A protein surface that mixes charged side chains, hydrophobic groups and strand backbone poses a problem of compensation: a binder must cover the nonpolar parts while replacing the water it strips from the polar ones. The site examined here, on a cyanovirin-N domain-containing protein from Trichophyton, was such a surface, and the binder was a nanobody. All structures and outcomes were computed by a predictive model, and none was measured.

The target sequence was: MSFHQSAQGVRLEDDHVLVAELRNDNGDYVTARLDLNSVLGNFNGNFSWGERDFSNSACNIRLQFDEAINLPILRATLTTSSGDQVARDVNLAERITNKNGCFELQ

The starting nanobody sequence was: QVQLQESGGGLVQAGDSLRLSCAASGRTSSISIMGWFRQAPGKEREFVAASFGGLLYADSVKGRFTISRNNAKNTVYLQMNSLKPEDTAVYYCVADGPGSKGPINSPEGYAYWGQGTQVTVSS

Folding the sequences together gives this model.
Amino acid sequence: MSFHQSAQGVRLEDDHVLVAELRNDNGDYVTARLDLNSVLGNFNGNFSWGERDFSNSACNIRLQFDEAINLPILRATLTTSSGDQVARDVNLAERITNKNGCFELQ
Amino acid sequence: QVQLQESGGGLVQAGDSLRLSCAASGRTSSISIMGWFRQAPGKEREFVAASFGGLLYADSVKGRFTISRNNAKNTVYLQMNSLKPEDTAVYYCVADGPGSKGPINSPEGYAYWGQGTQVTVSS
């Protein structure tokens, strides 16, 4: 289900592009890219799936794996609508799957 | 400016397959997202699928429709399998542009729209 269980080299490029080598149905790993700014926004200091351009109002953006749970956690400081800065994270595996070597949003 | 040209629509029987194509021309370097909406008579435009590096499908078409893209040709495709009468609609190719701000599954997310191609599925 989760993309990270069939991926290698999971990383961010340019603070908002998810990149990995994903295993396809043939067992081959192919490079896949997903621009998180197309599908992830900042709604008043919270990550919001289905919105756009989260990185435009964020800093300290990084992708980290939590050793205890081995999940691809996106972390950032988000600017709220009132101008406050708040630390937030989101589990990318909650909505993103690997479908035959491509990222698919659920 | 970007121009979008759809092709591949037509009349088919329920259960048949159909493949739509959409070629983008003009200032295509600014396009990040290409996709498809559809509009049945008397209804609002409905999101079908989008390609943005990753893929997103409307629940009503998951497992039956496949979006794909040839970046070298600036062309997006929609393979529609197991067609049903409720898939009958005008299908619009869409692309985002500079400053597109709306959600990916909403018409506001797209600056450019094709003229549409009719798909009719008879029972």

Residues were numbered sequentially along each chain, without an antibody numbering scheme. In the starting complex, the binder's CDR2 placed Phe52 against target Leu34, Ser38 and Val39, while binder residues 55 to 57 ran along the target strand from Phe103 to Leu105. Ile33 in CDR1 rested on target Ser38. From CDR3, Ile104 met target Val39, and Asp96 and the backbone of Gly109 engaged target Arg52. Each design was made from, and compared with, the best one so far, termed the baseline.

The predicted effect of I33Q on binding was strongly negative. Ile33 had lain against Ser38 in a target helix, whereas the glutamine variant could not be placed reliably on the target. A longer, polar side chain may have been costly to bury there without a suitable hydrogen-bond partner.

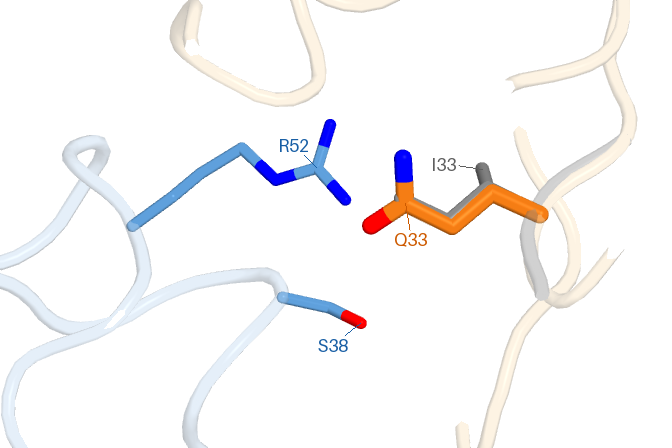
I33Q superimposed on the baseline pose, with the old side chain in gray, the new one in orange, and target Ser38 and Arg52 in blue. These views use one predicted model apiece and draw its polar contacts as dashes; some don't hold up in repeat predictions, and the text doesn't count them.

According to the model, D96R probably impaired recognition of the target severely. Asp96 had formed a salt bridge with Arg52 in a target loop, and no dependable pose remained after the charge was reversed. Repulsion between the two arginines was a likely cause.

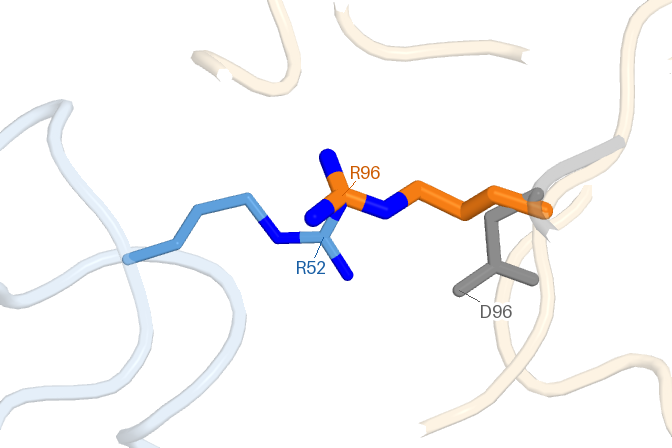
D96R superimposed on the baseline pose, beside target Arg52.

With L55M/Y57R, the modelled association with the target seemed to improve, and this design became the baseline. Met55 kept the backbone hydrogen bonds that leucine had made with target Phe103 and Leu105, and added packing against Lys99 and Glu104. Where Tyr57 had simply leaned on target Glu104, Arg57 formed a salt bridge. A flexible hydrophobic chain and a complementary charge both plausibly suited these strands, but this comparison could not apportion the gain.

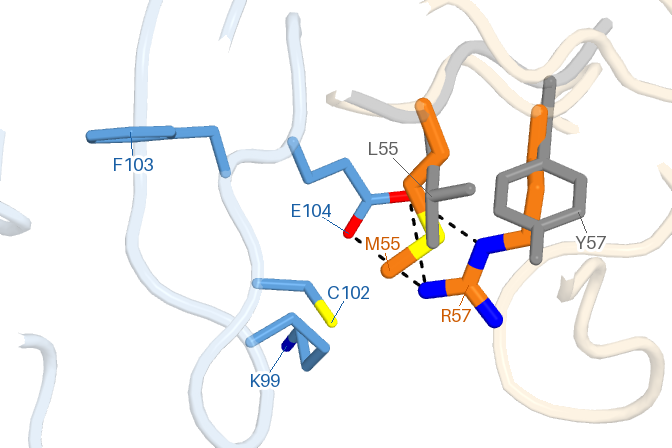
L55M/Y57R with target Lys99, Cys102, Phe103 and Glu104.

I33V had a large positive effect on computed binding and was carried forward. Ile33 had pressed against target Ser38 and Arg52, which valine, smaller by a methylene group, only grazed. Elsewhere, binder Phe52 gained a backbone hydrogen bond with target Asp35, and binder Ile104 came to rest on Arg52. Removing a little bulk from CDR1 apparently let the other two loops settle more closely.

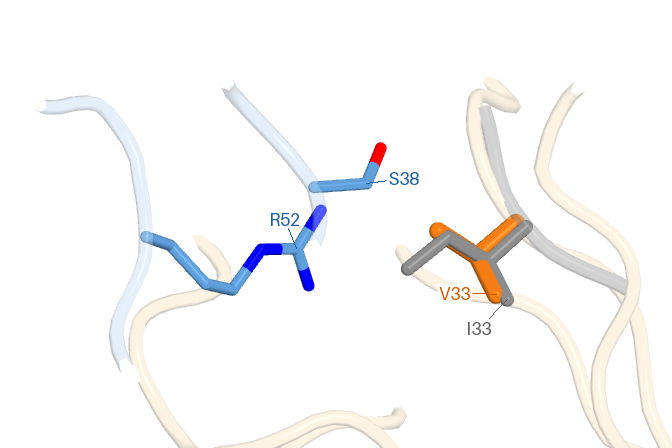
I33V with target Ser38 and Arg52.

In the prediction, S100D probably enhanced recognition of the target, and it joined the baseline. Ser100 in CDR3 had made marginal contact with target Arg52 and Asp53, while the aspartate had no consistent partner on the target. The contacts therefore did not explain the gain, although an effect on loop shape or longer-range electrostatics was possible.

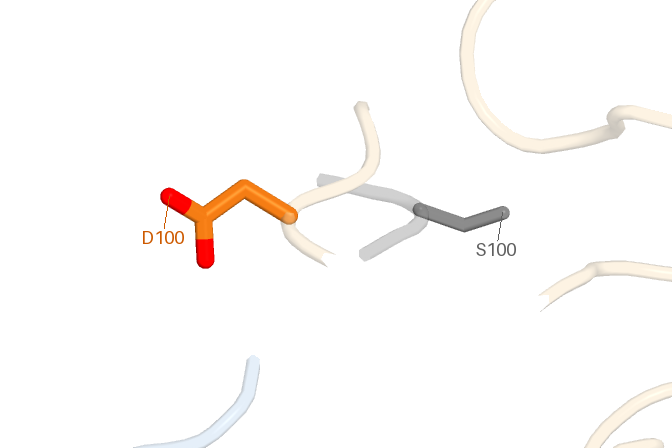
S100D with the previous binder superimposed on the new pose and no target residue near enough to be drawn.

With M55Q, the predicted association seemed to deteriorate sharply. Glutamine preserved the backbone pairing with target Phe103 and Leu105, packed against Cys102 and Glu104, and added a hydrogen bond to Glu104, but it lacked methionine's contact with Lys99. The added bond may not have repaid the cost of desolvating an amide and giving up nonpolar packing along the lysine side chain.

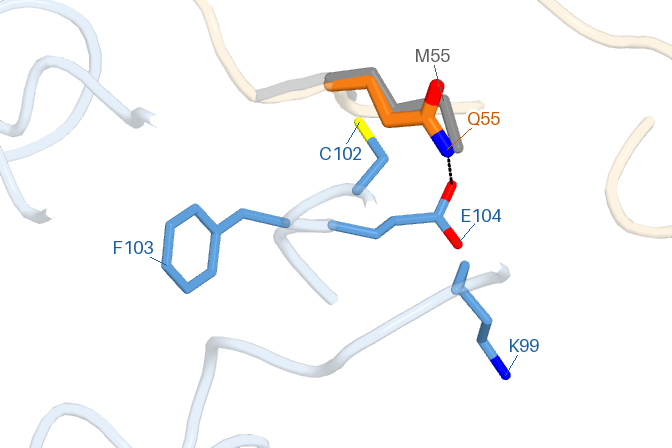
M55Q with target Lys99, Cys102, Phe103 and Glu104.

The computed effect of L56Y on binding was strongly negative. Leu56 had rested on target Leu105, whereas tyrosine met target Ile69 in a shifted pose. Binder Met55 lost its packing against target Lys99, and binder Arg57 also drew away from that lysine. The aromatic ring was perhaps too large for the space beside Leu105, so that accommodating it displaced the binder.

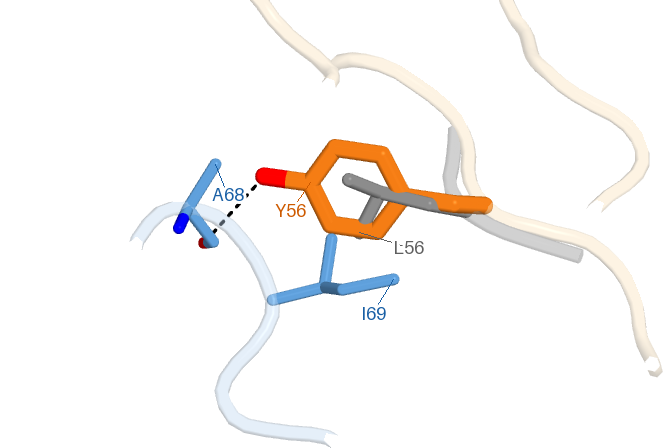
L56Y with target Ala68 and Ile69, the previous binder superimposed on the new pose.

The model indicated that M55W probably impaired recognition to a large degree. Met55 had combined backbone pairing with packing against target Lys99 and Glu104, but tryptophan yielded no trustworthy arrangement of the complex. A rigid indole presumably could not follow the surface as the slender methionine chain had.

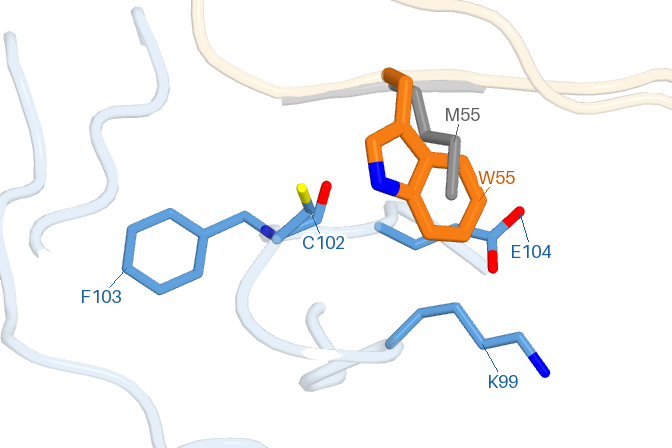
M55W superimposed on the baseline pose, with target Lys99, Cys102, Phe103 and Glu104.

With G54W, the modelled association appeared to weaken greatly. Gly54 in CDR2 had made a backbone hydrogen bond with target Arg33, and the position of the tryptophan variant was left uncertain. So close an approach between two main chains probably left no room for a large side chain.

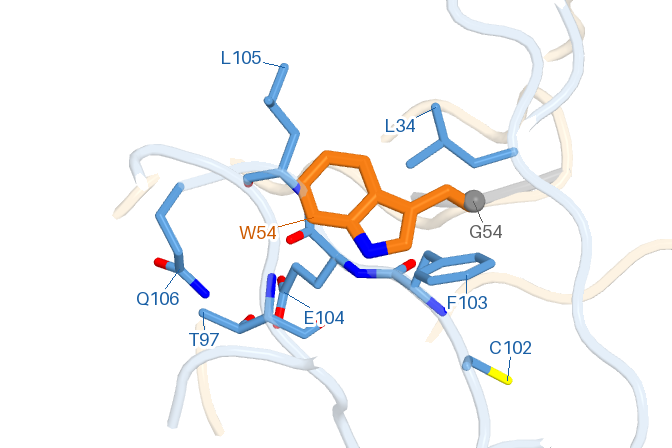
G54W superimposed on the baseline pose, with target Leu34, Thr97 and the stretch from Cys102 to Gln106.

D96W had a large negative effect on predicted binding. The mutation removed the carboxylate that paired with target Arg52, and the model no longer settled on a pose. Although tryptophan can stack against arginine, a bulky neutral ring seemed unable to substitute for the compact ion pair here.

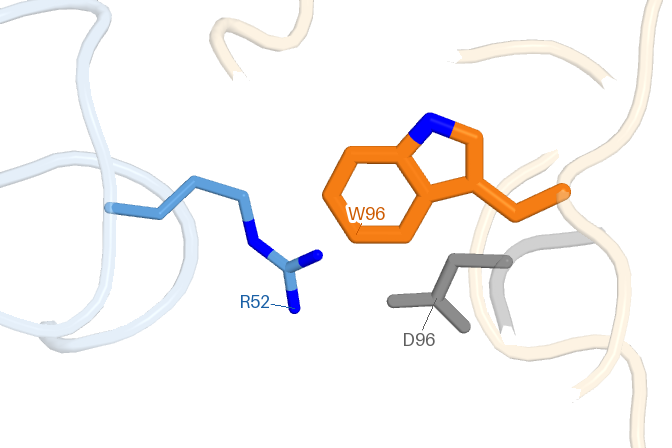
D96W with target Arg52.

By the model's estimate, R57Y probably impaired recognition severely. Restoring the original tyrosine exchanged the salt bridge with target Glu104 for simple packing, and binder Met55 lost its packing against target Lys99 and Glu104. This reversion isolated the value of Arg57, which was preferred even though it lay near the positive charge of Lys99. Its ion pair may also have helped to hold the methionine against the target.

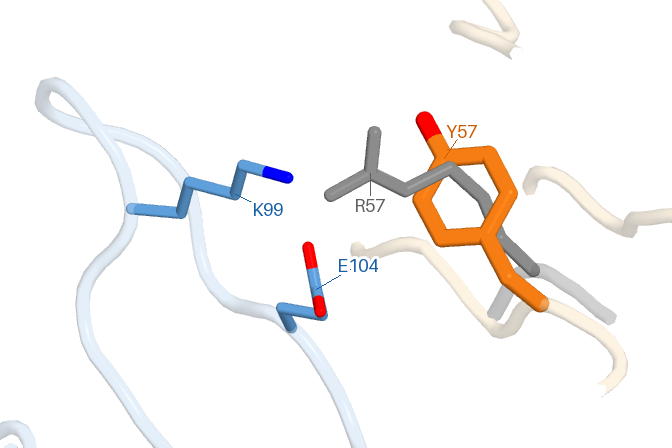
R57Y with target Lys99 and Glu104.

With D96E, the computed association seemed to deteriorate markedly. Glutamate formed a salt bridge with target Arg52 just as aspartate had, so the contacts did not account for the loss. The extra methylene may have imposed a strained geometry, and negative charge alone was evidently insufficient at this position.

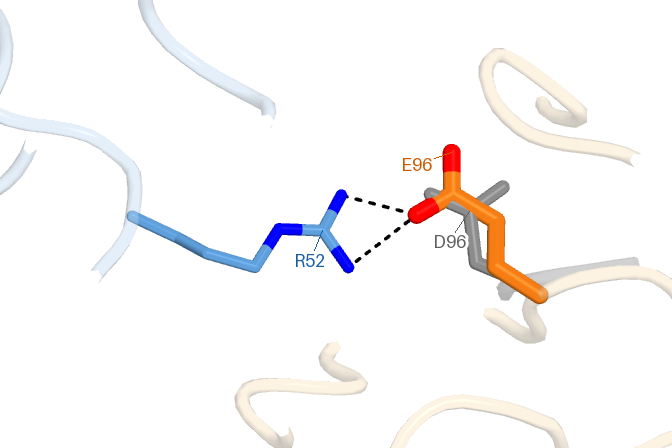
D96E with target Arg52.

The predicted effect of M55L/R57Y on binding was strongly negative. With both starting residues restored, the backbone hydrogen bonds to target Phe103 and Leu105 survived, but the methionine packing and the salt bridge to Glu104 did not. Because R57Y alone had already been very damaging, the separate cost of leucine remained unresolved.

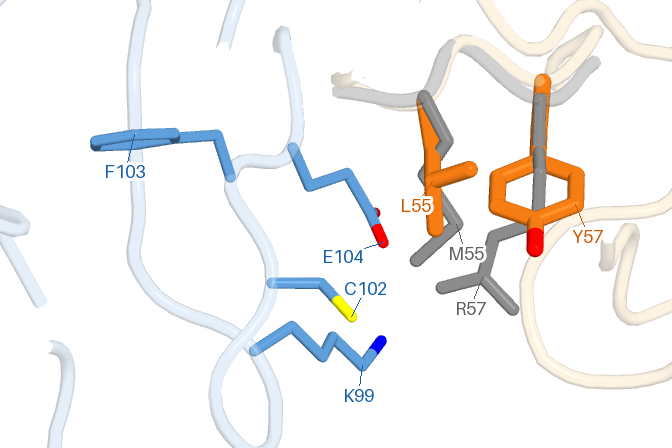
M55L/R57Y with target Lys99, Cys102, Phe103 and Glu104.

According to the model, M55P probably compromised recognition heavily. Met55 had paired its main chain with target Phe103 and Leu105, whereas the proline variant had no well-defined placement. Proline lacks an amide hydrogen and restricts backbone rotation, and either property could have disrupted this strand-like pairing.

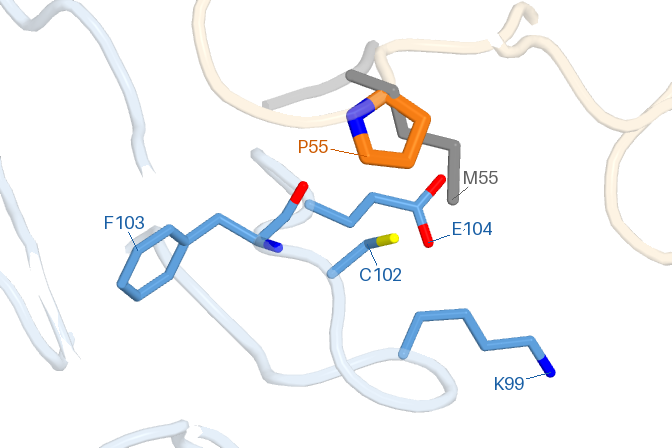
M55P superimposed on the baseline pose, with target Lys99, Cys102, Phe103 and Glu104.

With K101F, the modelled association appeared to decline steeply. Lys101 in CDR3 had lain against target Arg52 despite their like charges, yet replacing it with a neutral ring left no credible pose. The lysine's flexibility, or its charge in the vicinity of target Asp53, may have outweighed the repulsion.

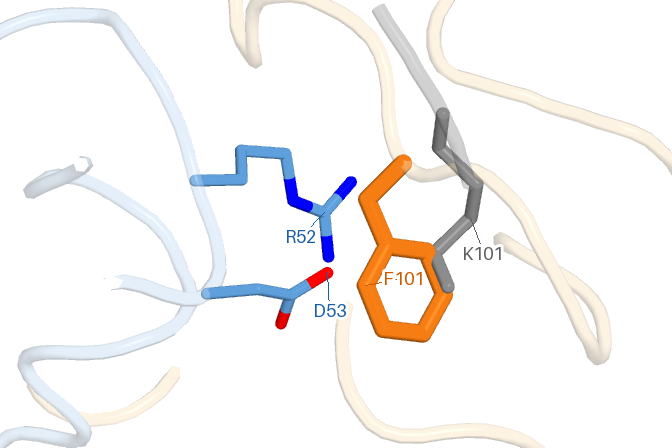
K101F superimposed on the baseline pose, with target Arg52 and Asp53.

V33I/L56I had a large negative effect on computed binding. Ile56 contacted target Leu105 as leucine had, while Ile33 again pressed on target Ser38 and Arg52, and the backbone hydrogen bond between binder Phe52 and target Asp35 disappeared. That bond had arrived with I33V, which made renewed crowding at position 33 a plausible explanation, although a contribution from L56I could not be excluded.

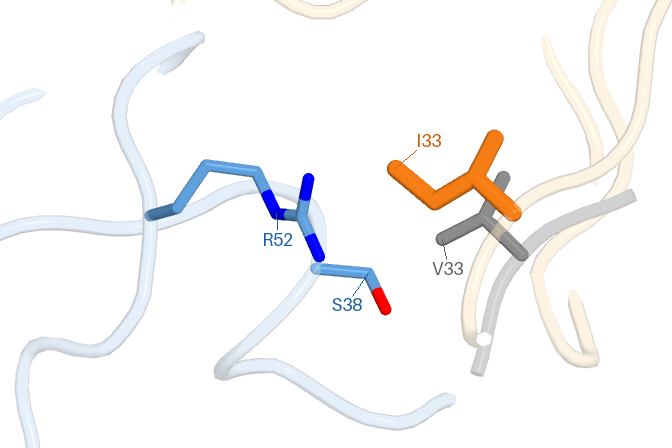
The V33I mutation of this pair, with target Ser38 and Arg52.

In the prediction, G102K probably enhanced recognition of the target, and it was retained in the baseline. Both glycine and lysine at this CDR3 position only brushed target Arg52, so their contacts offered no explanation. Replacing glycine might have narrowed the range of conformations open to the loop.

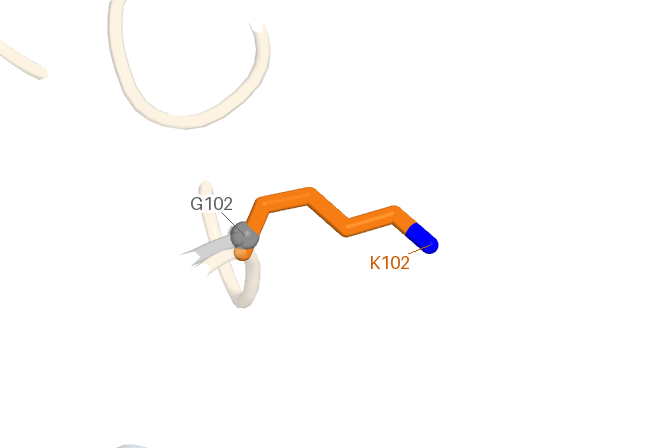
G102K, with no target residue near enough to be drawn.

With D96S, the predicted association seemed to deteriorate greatly. Serine could not reproduce the salt bridge from Asp96 to target Arg52, and the variant was not positioned with any confidence. Since serine is small, the missing charge was a likelier cause than crowding.

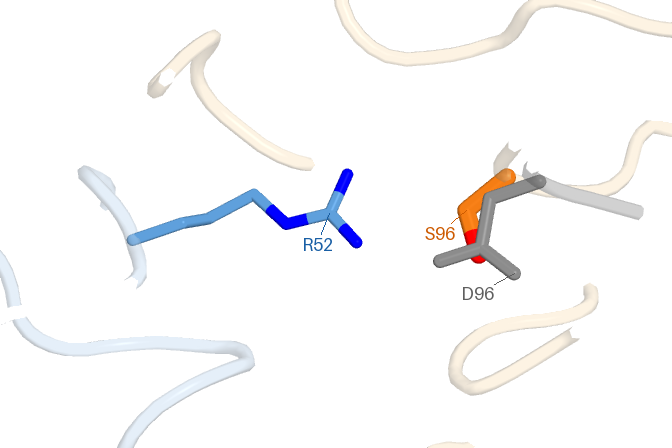
D96S with target Arg52.

The modelled effect of G53A on binding was strongly negative. Gly53 in CDR2 had only skimmed target Arg33, Leu34 and Cys102, yet adding a methyl group left the complex without a reliable pose. The loop may have needed either the clearance or the unusual backbone angles that glycine allows.

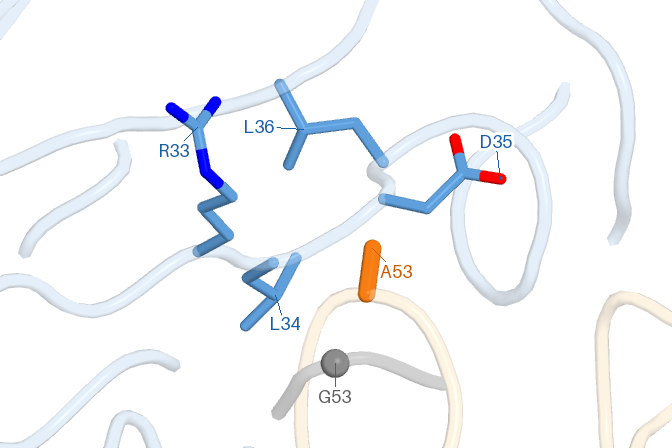
G53A superimposed on the baseline pose, with target Arg33, Leu34, Asp35 and Leu36.

The best design overall was I33V/L55M/Y57R/S100D/G102K, which was predicted to bind far better than the starting nanobody and had a confidently modelled interface.

Its sequence was: QVQLQESGGGLVQAGDSLRLSCAASGRTSSISVMGWFRQAPGKEREFVAASFGGMLRADSVKGRFTISRNNAKNTVYLQMNSLKPEDTAVYYCVADGPGDKKPINSPEGYAYWGQGTQVTVSS

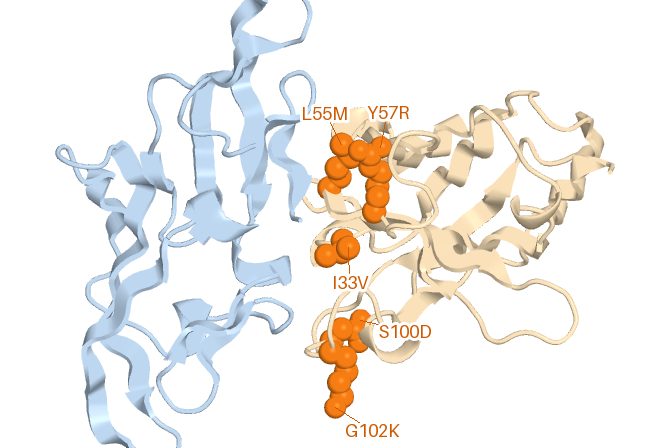
The whole final complex, with the target in pale blue, the binder in pale orange and the side chains that differ from the start as orange spheres.

Taken together, the predictions favored a binder whose CDR2 lay close enough to pair with the target's main chain: Phe52 with target Asp35, Gly54 with target Arg33, and Met55 with target Phe103 and Leu105. Around these bonds, binder Phe52 covered target Leu34, Ser38 and Val39, and binder Ile104 met target Val39 and Arg52. The preferred side chains along the strand were a flexible, nonpolar methionine at 55, leucine at 56 against target Leu105, and arginine at 57 opposite target Glu104. Small residues were favored where the fit appeared tight, namely valine at binder position 33 and glycine at 53 and 54.

Facing the target's charged loop, the predictions favored aspartate specifically at binder position 96, paired with Arg52, and lysine at 101, which in the final model formed a salt bridge with target Asp53. Binder Asp100 and Lys102 were also preferred, for reasons their contacts did not reveal, while a hydrogen bond from framework Lys62 to target Gln106 went untested. The changes to avoid in the binder, on this computed evidence, were added bulk at 33, 53 or 54; glutamine, tryptophan or proline at 55; the aromatic replacements tried at 56, 57 and 101; and a change in either the charge or the length of Asp96.